Nanobody design against a Massilia glaciei DUF4124 domain-containing protein

Target sequence: MKKMLLLCLISMSGFASAADYQCKVYCQSGTTTVTVKADSKEDAAAKVDQQGDQICKNDSKGSASKETMRPEQCSRN

Starting nanobody (VHH), numbered sequentially along the chain: QVQLQESGGGLVEAGGSLRLSCLGSGLISSFNEIGWFRQAPGKEREFVASIFPTVEITNYADSVKGRFTISRDNAKNTVYLQMSSLKPEDTAVYYCAGIDPGGSYVWGQGTQVTVSS

Modelled complex:
């Protein structure tokens, strides 16, 4: 009795891996849009917050304060 | 102080592609932000693209969006600018620049890109 080799369907949902997200960032100096490689809009927002105020650099002091991100500010490209 | 050296410039026909490299004398991940500026003769230097090397957040000038891609390779300690669909307007000296932890700009010497029609 020969056993059939089970066809392994490689379902790599990690293939929903990092995608480009455009995130609108609210700075004290105004708004800016950045691109973030992330797994979700929640992940994208968290990455922008991790980078901090350095994203906001349109004043005479070099950088301005950034509002805490909400996931709705990021959208998949 | 980490020093930056550009390479990969040259002459290319319109519609062509070119990849610029920026090599650091020390870890490029030590910069707060690193990127590319360009300056054409008689014009002010303008921002092209930047990357935050820790989290890989990128930013582009409107004039290059969709045509240029900035990336980094930490193993090679190098930042790249992949330029595609080049236009004569892209002709300039391209400078790699980084913002060190103290907030100061560090500039490379520049590499010439010439796009012929």
């Amino acid at each position: 009795m020969k056993k059939m080799l089970l066809l392994c369907l490689i379902s790599m949902s990690g293939f929903a891996s990092a995608a480009d997200y455009q995130c609108k960032v609210y700075c004290q100096s105004g708004t800016t849009t950045v691109t973030v490689k992330a797994d979700s809009k929640e992940d994208a927002a968290a990455k922008v917050d991790q980078q901090g105020d350095q994203i906001c650099k349109n004043d005479s002091k070099g950088s301005a304060s950034k509002e805490t991100m909400r996931p709705e500010q990021c959208s998949r490209n | 102080q980490v020093q930056l050296q550009e390479s990969g410039g040259g002459l290319v026909e319109a519609g062509g592609s070119l990849r610029l490299s920026c090599l650091g004398s020390g870890l490029i991940s030590s910069f707060n932000e690193i990127g590319w500026f360009r300056q054409a003769p008689g014009k002010e230097r303008e921002f092209v693209a930047s990357i935050f090397p820790t989290v890989e957040i990128t930013n582009y000038a409107d004039s290059v969006k969709g045509r240029f891609t900035i990336s980094r390779d930490n193993a090679k300690n190098t930042v790249y600018l992949q330029m595609s669909s080049l236009k004569p307007e892209d002709t300039a000296v391209y400078y790699c620049a980084g913002i060190d932890p103290g907030g100061s700009y560090v500039w490379g010497q520049g590499t010439q890109v010439t796009v012929s029609s």

All structures and outcomes here come from computed predictions of the interface, and none is measured.

Round 1. Once F52->G/N59->S is introduced, the nanobody becomes a weaker predicted binder than the starting design. Both positions are in CDR2. Binder F52 rests against Q51, Q54 and I55 on a target helix, while binder N59 only grazes T32, T33 and V34 on a target strand. The variant has no reliable docked position, so its contacts cannot be read. Glycine removes the whole aromatic ring and loosens the backbone, which is a plausible cost, but the two changes cannot be judged separately. The starting design remains the current lead.

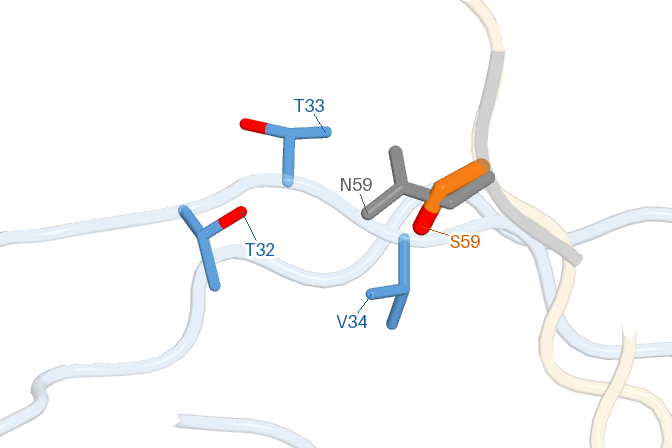
N59->S near target T32, T33 and V34, with the variant laid onto the earlier pose, the old side chain in gray, the new one in orange and target residues in blue. Only one of the repeated predictions is pictured each time, with dashes for its possible hydrogen bonds; the text counts only contacts that most of the models share.

Round 2. Following I57->L, the nanobody is expected to bind less tightly than the current lead. Binder I57, in CDR2, lies against target V34, V36, V48 and Q51, a mostly nonpolar patch where strand and helix meet. With leucine, the model cannot place the nanobody with confidence. Leucine is as large and as hydrophobic as isoleucine but branches one carbon farther from the backbone, so the difficulty in this design may be one of shape. The change is dropped.

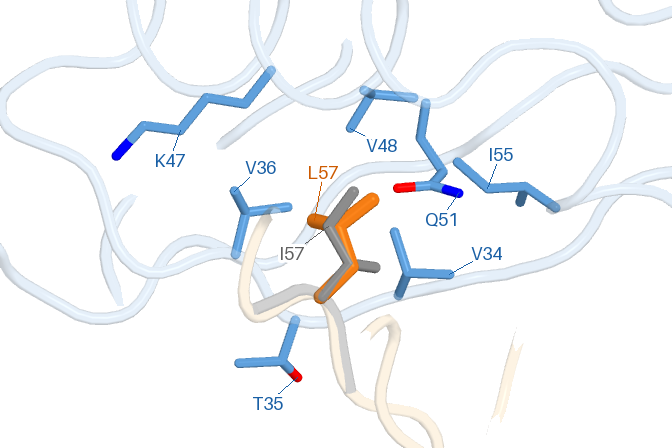
I57->L, overlaid on the earlier pose, among target V34, V36, V48, Q51 and I55.

Round 3. N59->I, compared with the current lead, is predicted to enhance affinity for the target. Where asparagine only skims the strand, isoleucine settles against target V34, I55 and K57. A nonpolar side chain probably suits the valine, the isoleucine and the carbon stem of the lysine better than an amide does. Other contacts shift too: binder framework residue F47 now meets target K57, and binder E56 forms a backbone-to-backbone hydrogen bond with target K37. Binder N32 stops leaning on target Q54, and binder I57 leaves target Q51. The variant becomes the current lead.

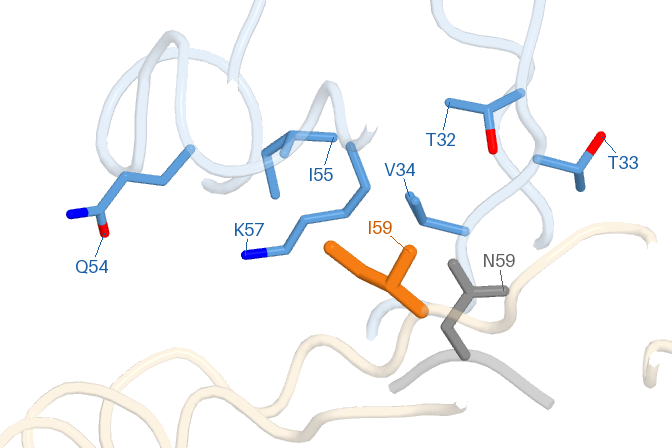
N59->I beside target T32, T33, V34, Q54, I55 and K57.

Round 4. What E33->S does to predicted binding is leave it about as it is. Binder E33, in CDR1, forms a salt bridge with target K57, whereas serine hydrogen-bonds to target N58. Binder F47 and I59 also lose contact with K57. In exchange, binder S50 hydrogen-bonds to N58, binder N32 returns to target Q54, and binder I57 returns to target Q51. The new contacts appear to offset the lost ones, so the salt bridge looks replaceable here. The current lead keeps E33.

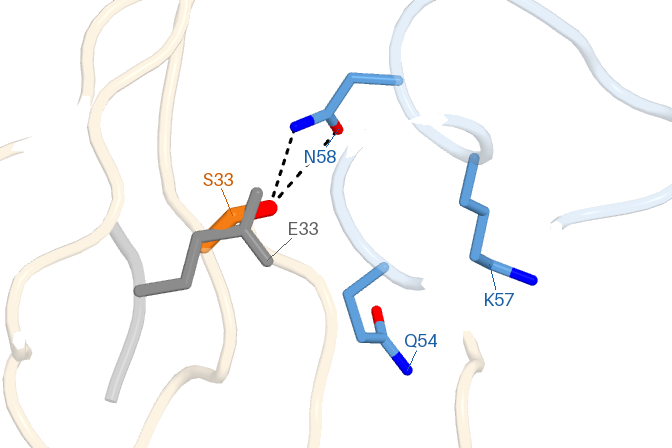
E33->S with target Q54, K57 and N58.

Round 5. I99->L: predicted binding holds roughly steady against the current lead. Binder I99, in CDR3, only brushes target Q54. Leucine makes fuller contact with that glutamine, while binder I59 loses its contact with target K57. The two effects may cancel, or covering a polar residue on the helix with more nonpolar surface may simply be worth little. The change is not carried forward.

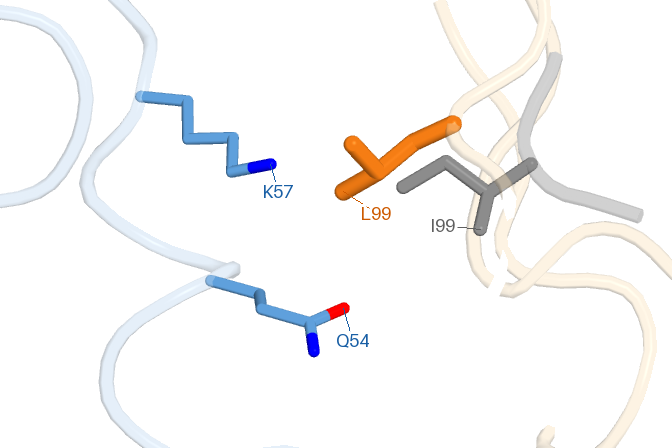
I99->L near target Q54 and K57.

Round 6. Once E56->M/I57->N is introduced, the nanobody becomes a weaker binder in the prediction. In the current lead, CDR2 residue E56 lies along target K37 and bonds to it through the backbone, and binder I57 sits against target V34, V36, V48 and I55. The variant finds no dependable binding orientation. Asparagine would bring a polar amide to a hydrophobic patch, and methionine removes a negative charge beside a lysine. Either could be costly, and this round does not tell them apart. Neither is kept.

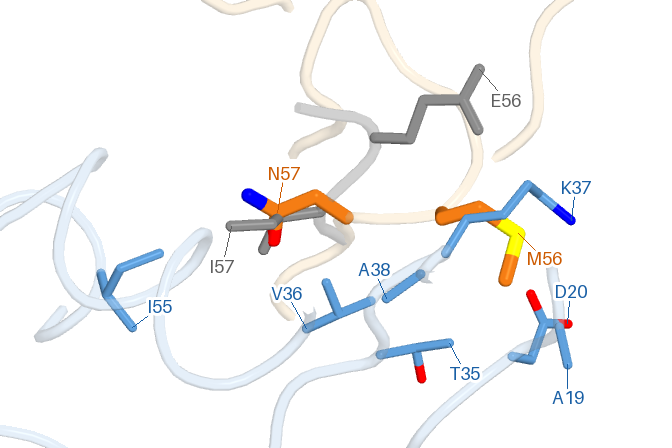
E56->M/I57->N, superimposed on the earlier pose, with target residues including T35, V36, K37 and I55.

Round 7. Following E56->A, the nanobody is predicted to hold the target less tightly than the current lead does. Its placement again becomes uncertain. Alanine can in principle make the same backbone hydrogen bond to target K37, so the result suggests that the glutamate side chain itself contributes. It may do so by lying against the lysine, by complementing its charge, or both. The methionine variant of round 6 is consistent with this reading, though it carries a second change. E56 stays.

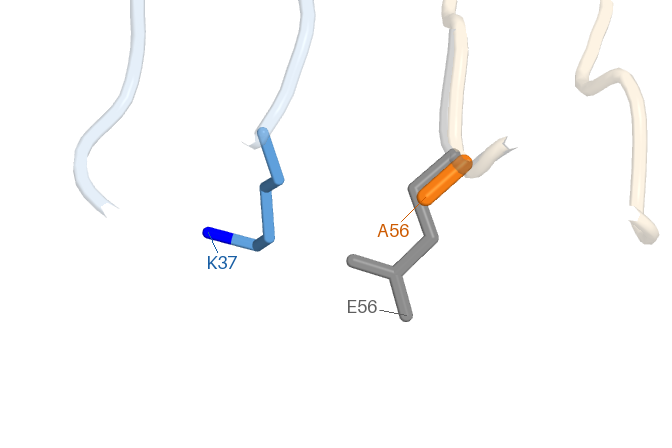
E56->A next to target K37.

Round 8. I57->L, compared with the current lead, is predicted to increase affinity. Leucine touches the same target residues as isoleucine: V34, V36, V48 and I55. Around it, binder V55 gains contact with target K47 and binder I99 with target Q54, while binder I59 loses target K57. This same change is unfavorable in round 2, and the only difference in background is I59 in place of N59. Positions 57 and 59 now share V34 and I55, so a reasonable inference is that I59 seats the loop in a way that suits leucine's shape. The variant, carrying L57 and I59, becomes the current lead.

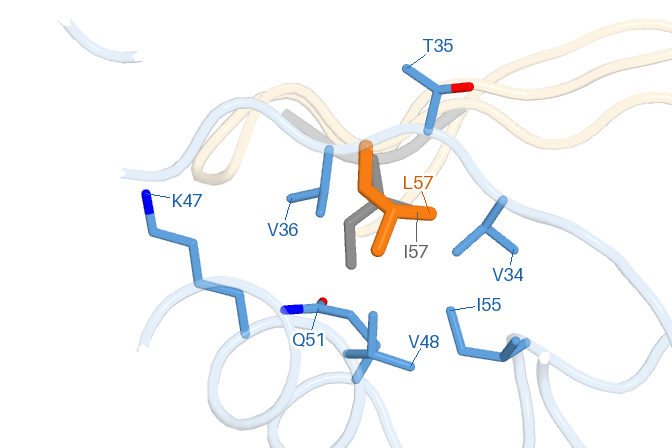
I57->L surrounded by target V34, V36, K47, V48, Q51 and I55.

Round 9. What G103->N does to binding, as modelled, is leave it essentially unchanged. Neither glycine nor asparagine at this CDR3 position keeps a lasting contact with the target, so the added amide has no evident partner there. Binder I99 slips away from target Q54 at no clear cost, which agrees with round 5 in suggesting that this contact is minor. The current lead retains G103.

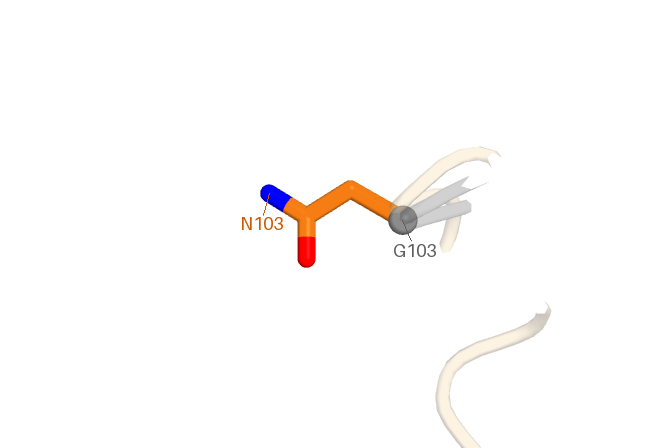
G103->N, with no target residue near enough to be drawn.

Round 10. S50->W: predicted binding deteriorates sharply against the current lead. Binder S50, at the base of CDR2, makes only glancing contact with target K57. With tryptophan there, no convincing complex emerges. The likely reason is crowding: the largest side chain replaces one of the smallest, close to where binder E33 and F47 engage the same lysine. A light contact does not necessarily mean that there is room to fill. The change is discarded.

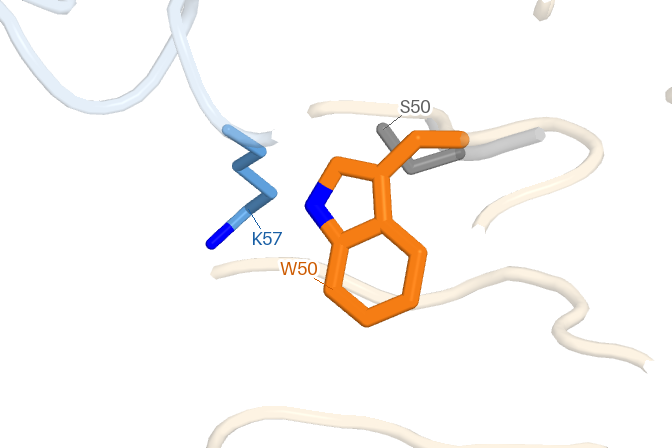
S50->W close to target K57.

Round 11. Once T54->K/S104->N is introduced, the nanobody becomes a tighter predicted binder. Binder position 54 is in CDR2 and position 104 is in CDR3, and neither touches the target consistently before or after. The contacts therefore do not explain the gain. An indirect effect on loop shape or overall charge is possible, but neither change can be credited alone. Both are carried into the current lead.

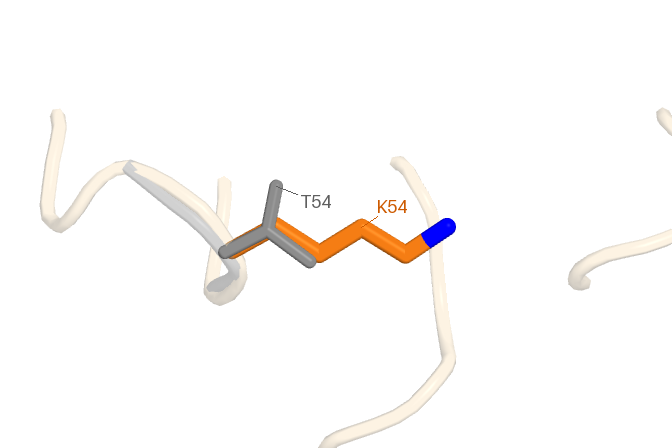
T54->K, with no target residue within drawing range.

Round 12. Following F52->L/L57->P, the nanobody is expected to bind far less tightly than the current lead. Binder F52 covers target Q51, Q54 and I55, and binder L57 occupies the patch formed by target V34, V36, V48 and I55. The variant has no trustworthy pose. Leucine at 52 gives up the broad, flat ring. Proline at 57 shortens the side chain and constrains the backbone between binder E56 and T58, which bond to the backbone of target K37 and T35, respectively. Both changes could do harm, their shares are unknown, and both are dropped.

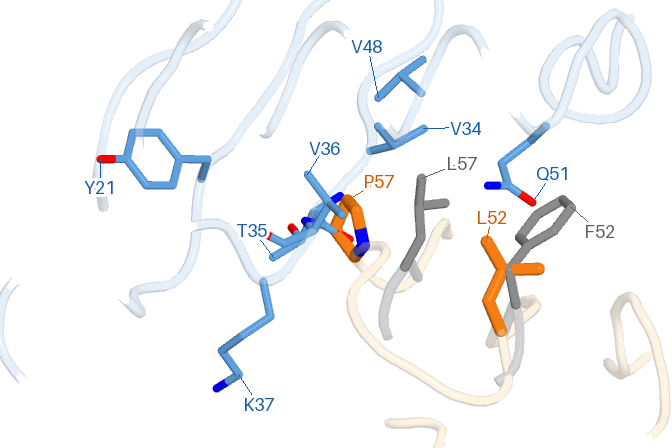
F52->L/L57->P, placed on the earlier pose, with target residues including V34, V36, V48 and Q51.

Round 13. I99->L, compared with the current lead, is predicted to preserve affinity. In this background, binder I99 has no persistent target contact, and leucine reaches target Q54. No other contact is lost this time, yet there is still no clear benefit. Together with round 5, this suggests that touching Q54 from CDR3 adds little. The current lead keeps I99.

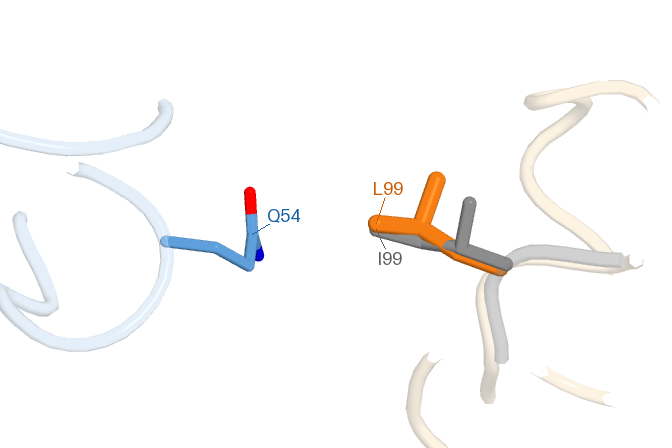
I99->L alongside target Q54.

Round 14. What E33->S/I59->N does to predicted binding is weaken it greatly. Binder position 33 loses its salt bridge with target K57, and this time serine finds no steady replacement partner. Asparagine at binder position 59 still touches target V34 and hydrogen-bonds to target T32, but gives up target I55. Binder F47 also loses K57. Since E33->S alone is tolerated in round 4, and L57 with N59 fares poorly in round 2, suspicion falls mainly on the loss of I59. Those rounds use different backgrounds, however, and the two changes may compound each other. Neither is kept.

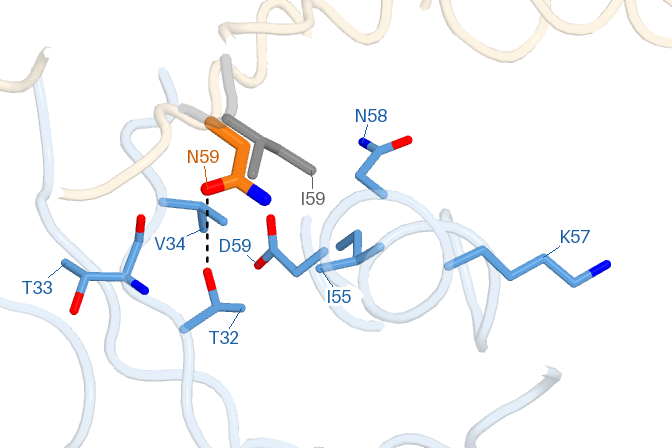
I59->N with target T32, T33, V34, I55, K57 and N58.

Round 15. L57->T: computed binding falls far below that of the current lead. Binder L57 lies against target V34, V36, V48 and I55, and with threonine the model no longer settles on a binding mode. Threonine is shorter and carries a hydroxyl, so it probably leaves the patch underfilled while placing a polar group among hydrocarbon side chains. This single change supports the idea that position 57 needs nonpolar bulk, and fits the paired variants with asparagine and proline. L57 stays.

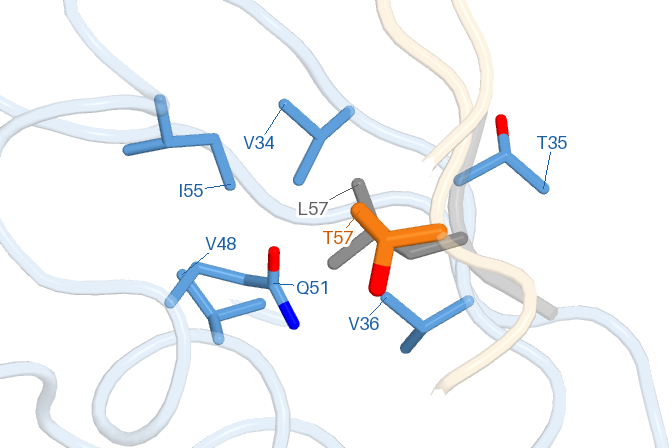
L57->T facing target V34, T35, V36, V48, Q51 and I55.

Round 16. Once P101->Y is introduced, the nanobody is predicted to be neither a tighter nor a weaker binder. This CDR3 position has no sustained target contact as either proline or tyrosine. Unlike the tryptophan of round 10, the added ring is tolerated, presumably because it lies clear of the interface, where it also has nothing to grip. The current lead retains P101.

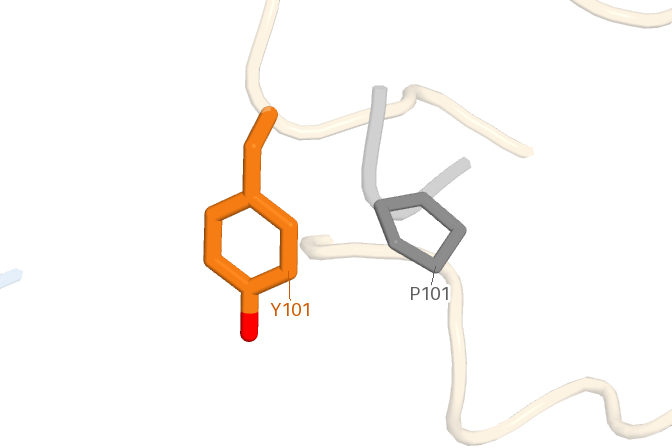
P101->Y, with the old binder laid onto the new pose and no target residue close enough to show.

Round 17. Following E33->Q, the nanobody is expected to bind about as tightly as the current lead. Glutamine keeps the length of glutamate without its charge, and trades the salt bridge with target K57 for hydrogen bonds to target Q54 and N58. Binder F47 likewise moves from K57 to N58. As in round 4, neutral polar contacts seem able to stand in for the charged pair. The change is not adopted.

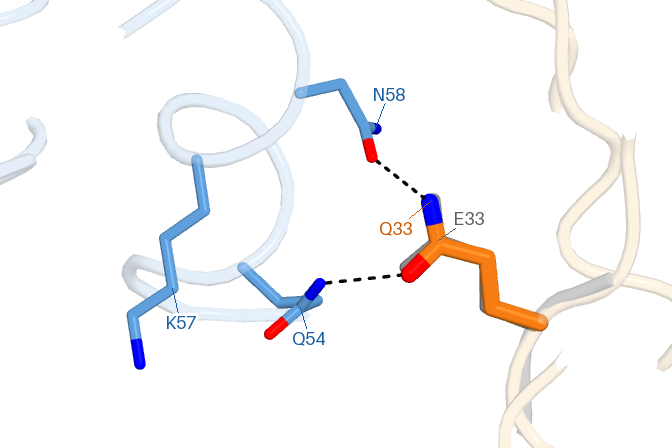
E33->Q near target Q54, K57 and N58.

The best design overall is the lead from round 11, which carries T54->K/I57->L/N59->I/S104->N. It is predicted to bind far better than the starting design, although confidence in its modelled interface is only moderate.

Final sequence: QVQLQESGGGLVEAGGSLRLSCLGSGLISSFNEIGWFRQAPGKEREFVASIFPKVELTIYADSVKGRFTISRDNAKNTVYLQMSSLKPEDTAVYYCAGIDPGGNYVWGQGTQVTVSS

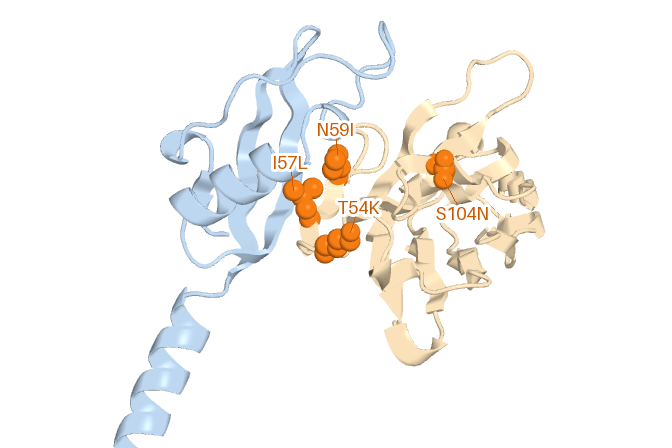
The whole final complex, with the target in pale blue, the binder in pale orange and the side chains that differ from the start as orange spheres.

For this target, the predictions favor an interface carried by CDR2 and centered on the nonpolar patch of target V34, V36, V48 and I55. Binder positions 57 and 59 do best with sizeable aliphatic side chains: isoleucine at 59, and leucine at 57 once that isoleucine is present. Beside them, binder E56 and T58 pair through their backbones with target K37 and T35, and glutamate is preferred to alanine at 56. Binder F52 and V55 cover the helix, F52 at target Q51, Q54 and I55 and V55 at K47 and Q51. Keeping the ring at 52 is the cautious choice, although it is only ever replaced alongside another change.

At the edge of the site, binder E33 and F47 meet target K57. Position 33 appears to need a polar side chain that finds a partner, whether glutamate through charge or serine or glutamine through hydrogen bonds. The changes at CDR3 positions 99, 101 and 103 offer no clear gain, while K54 and N104 are favored as a pair for reasons the contacts do not reveal. The predictions argue against short or polar residues at 57, proline within the paired stretch of backbone, a return to asparagine at 59, trimming the side chain at 56, and a bulky residue at 50.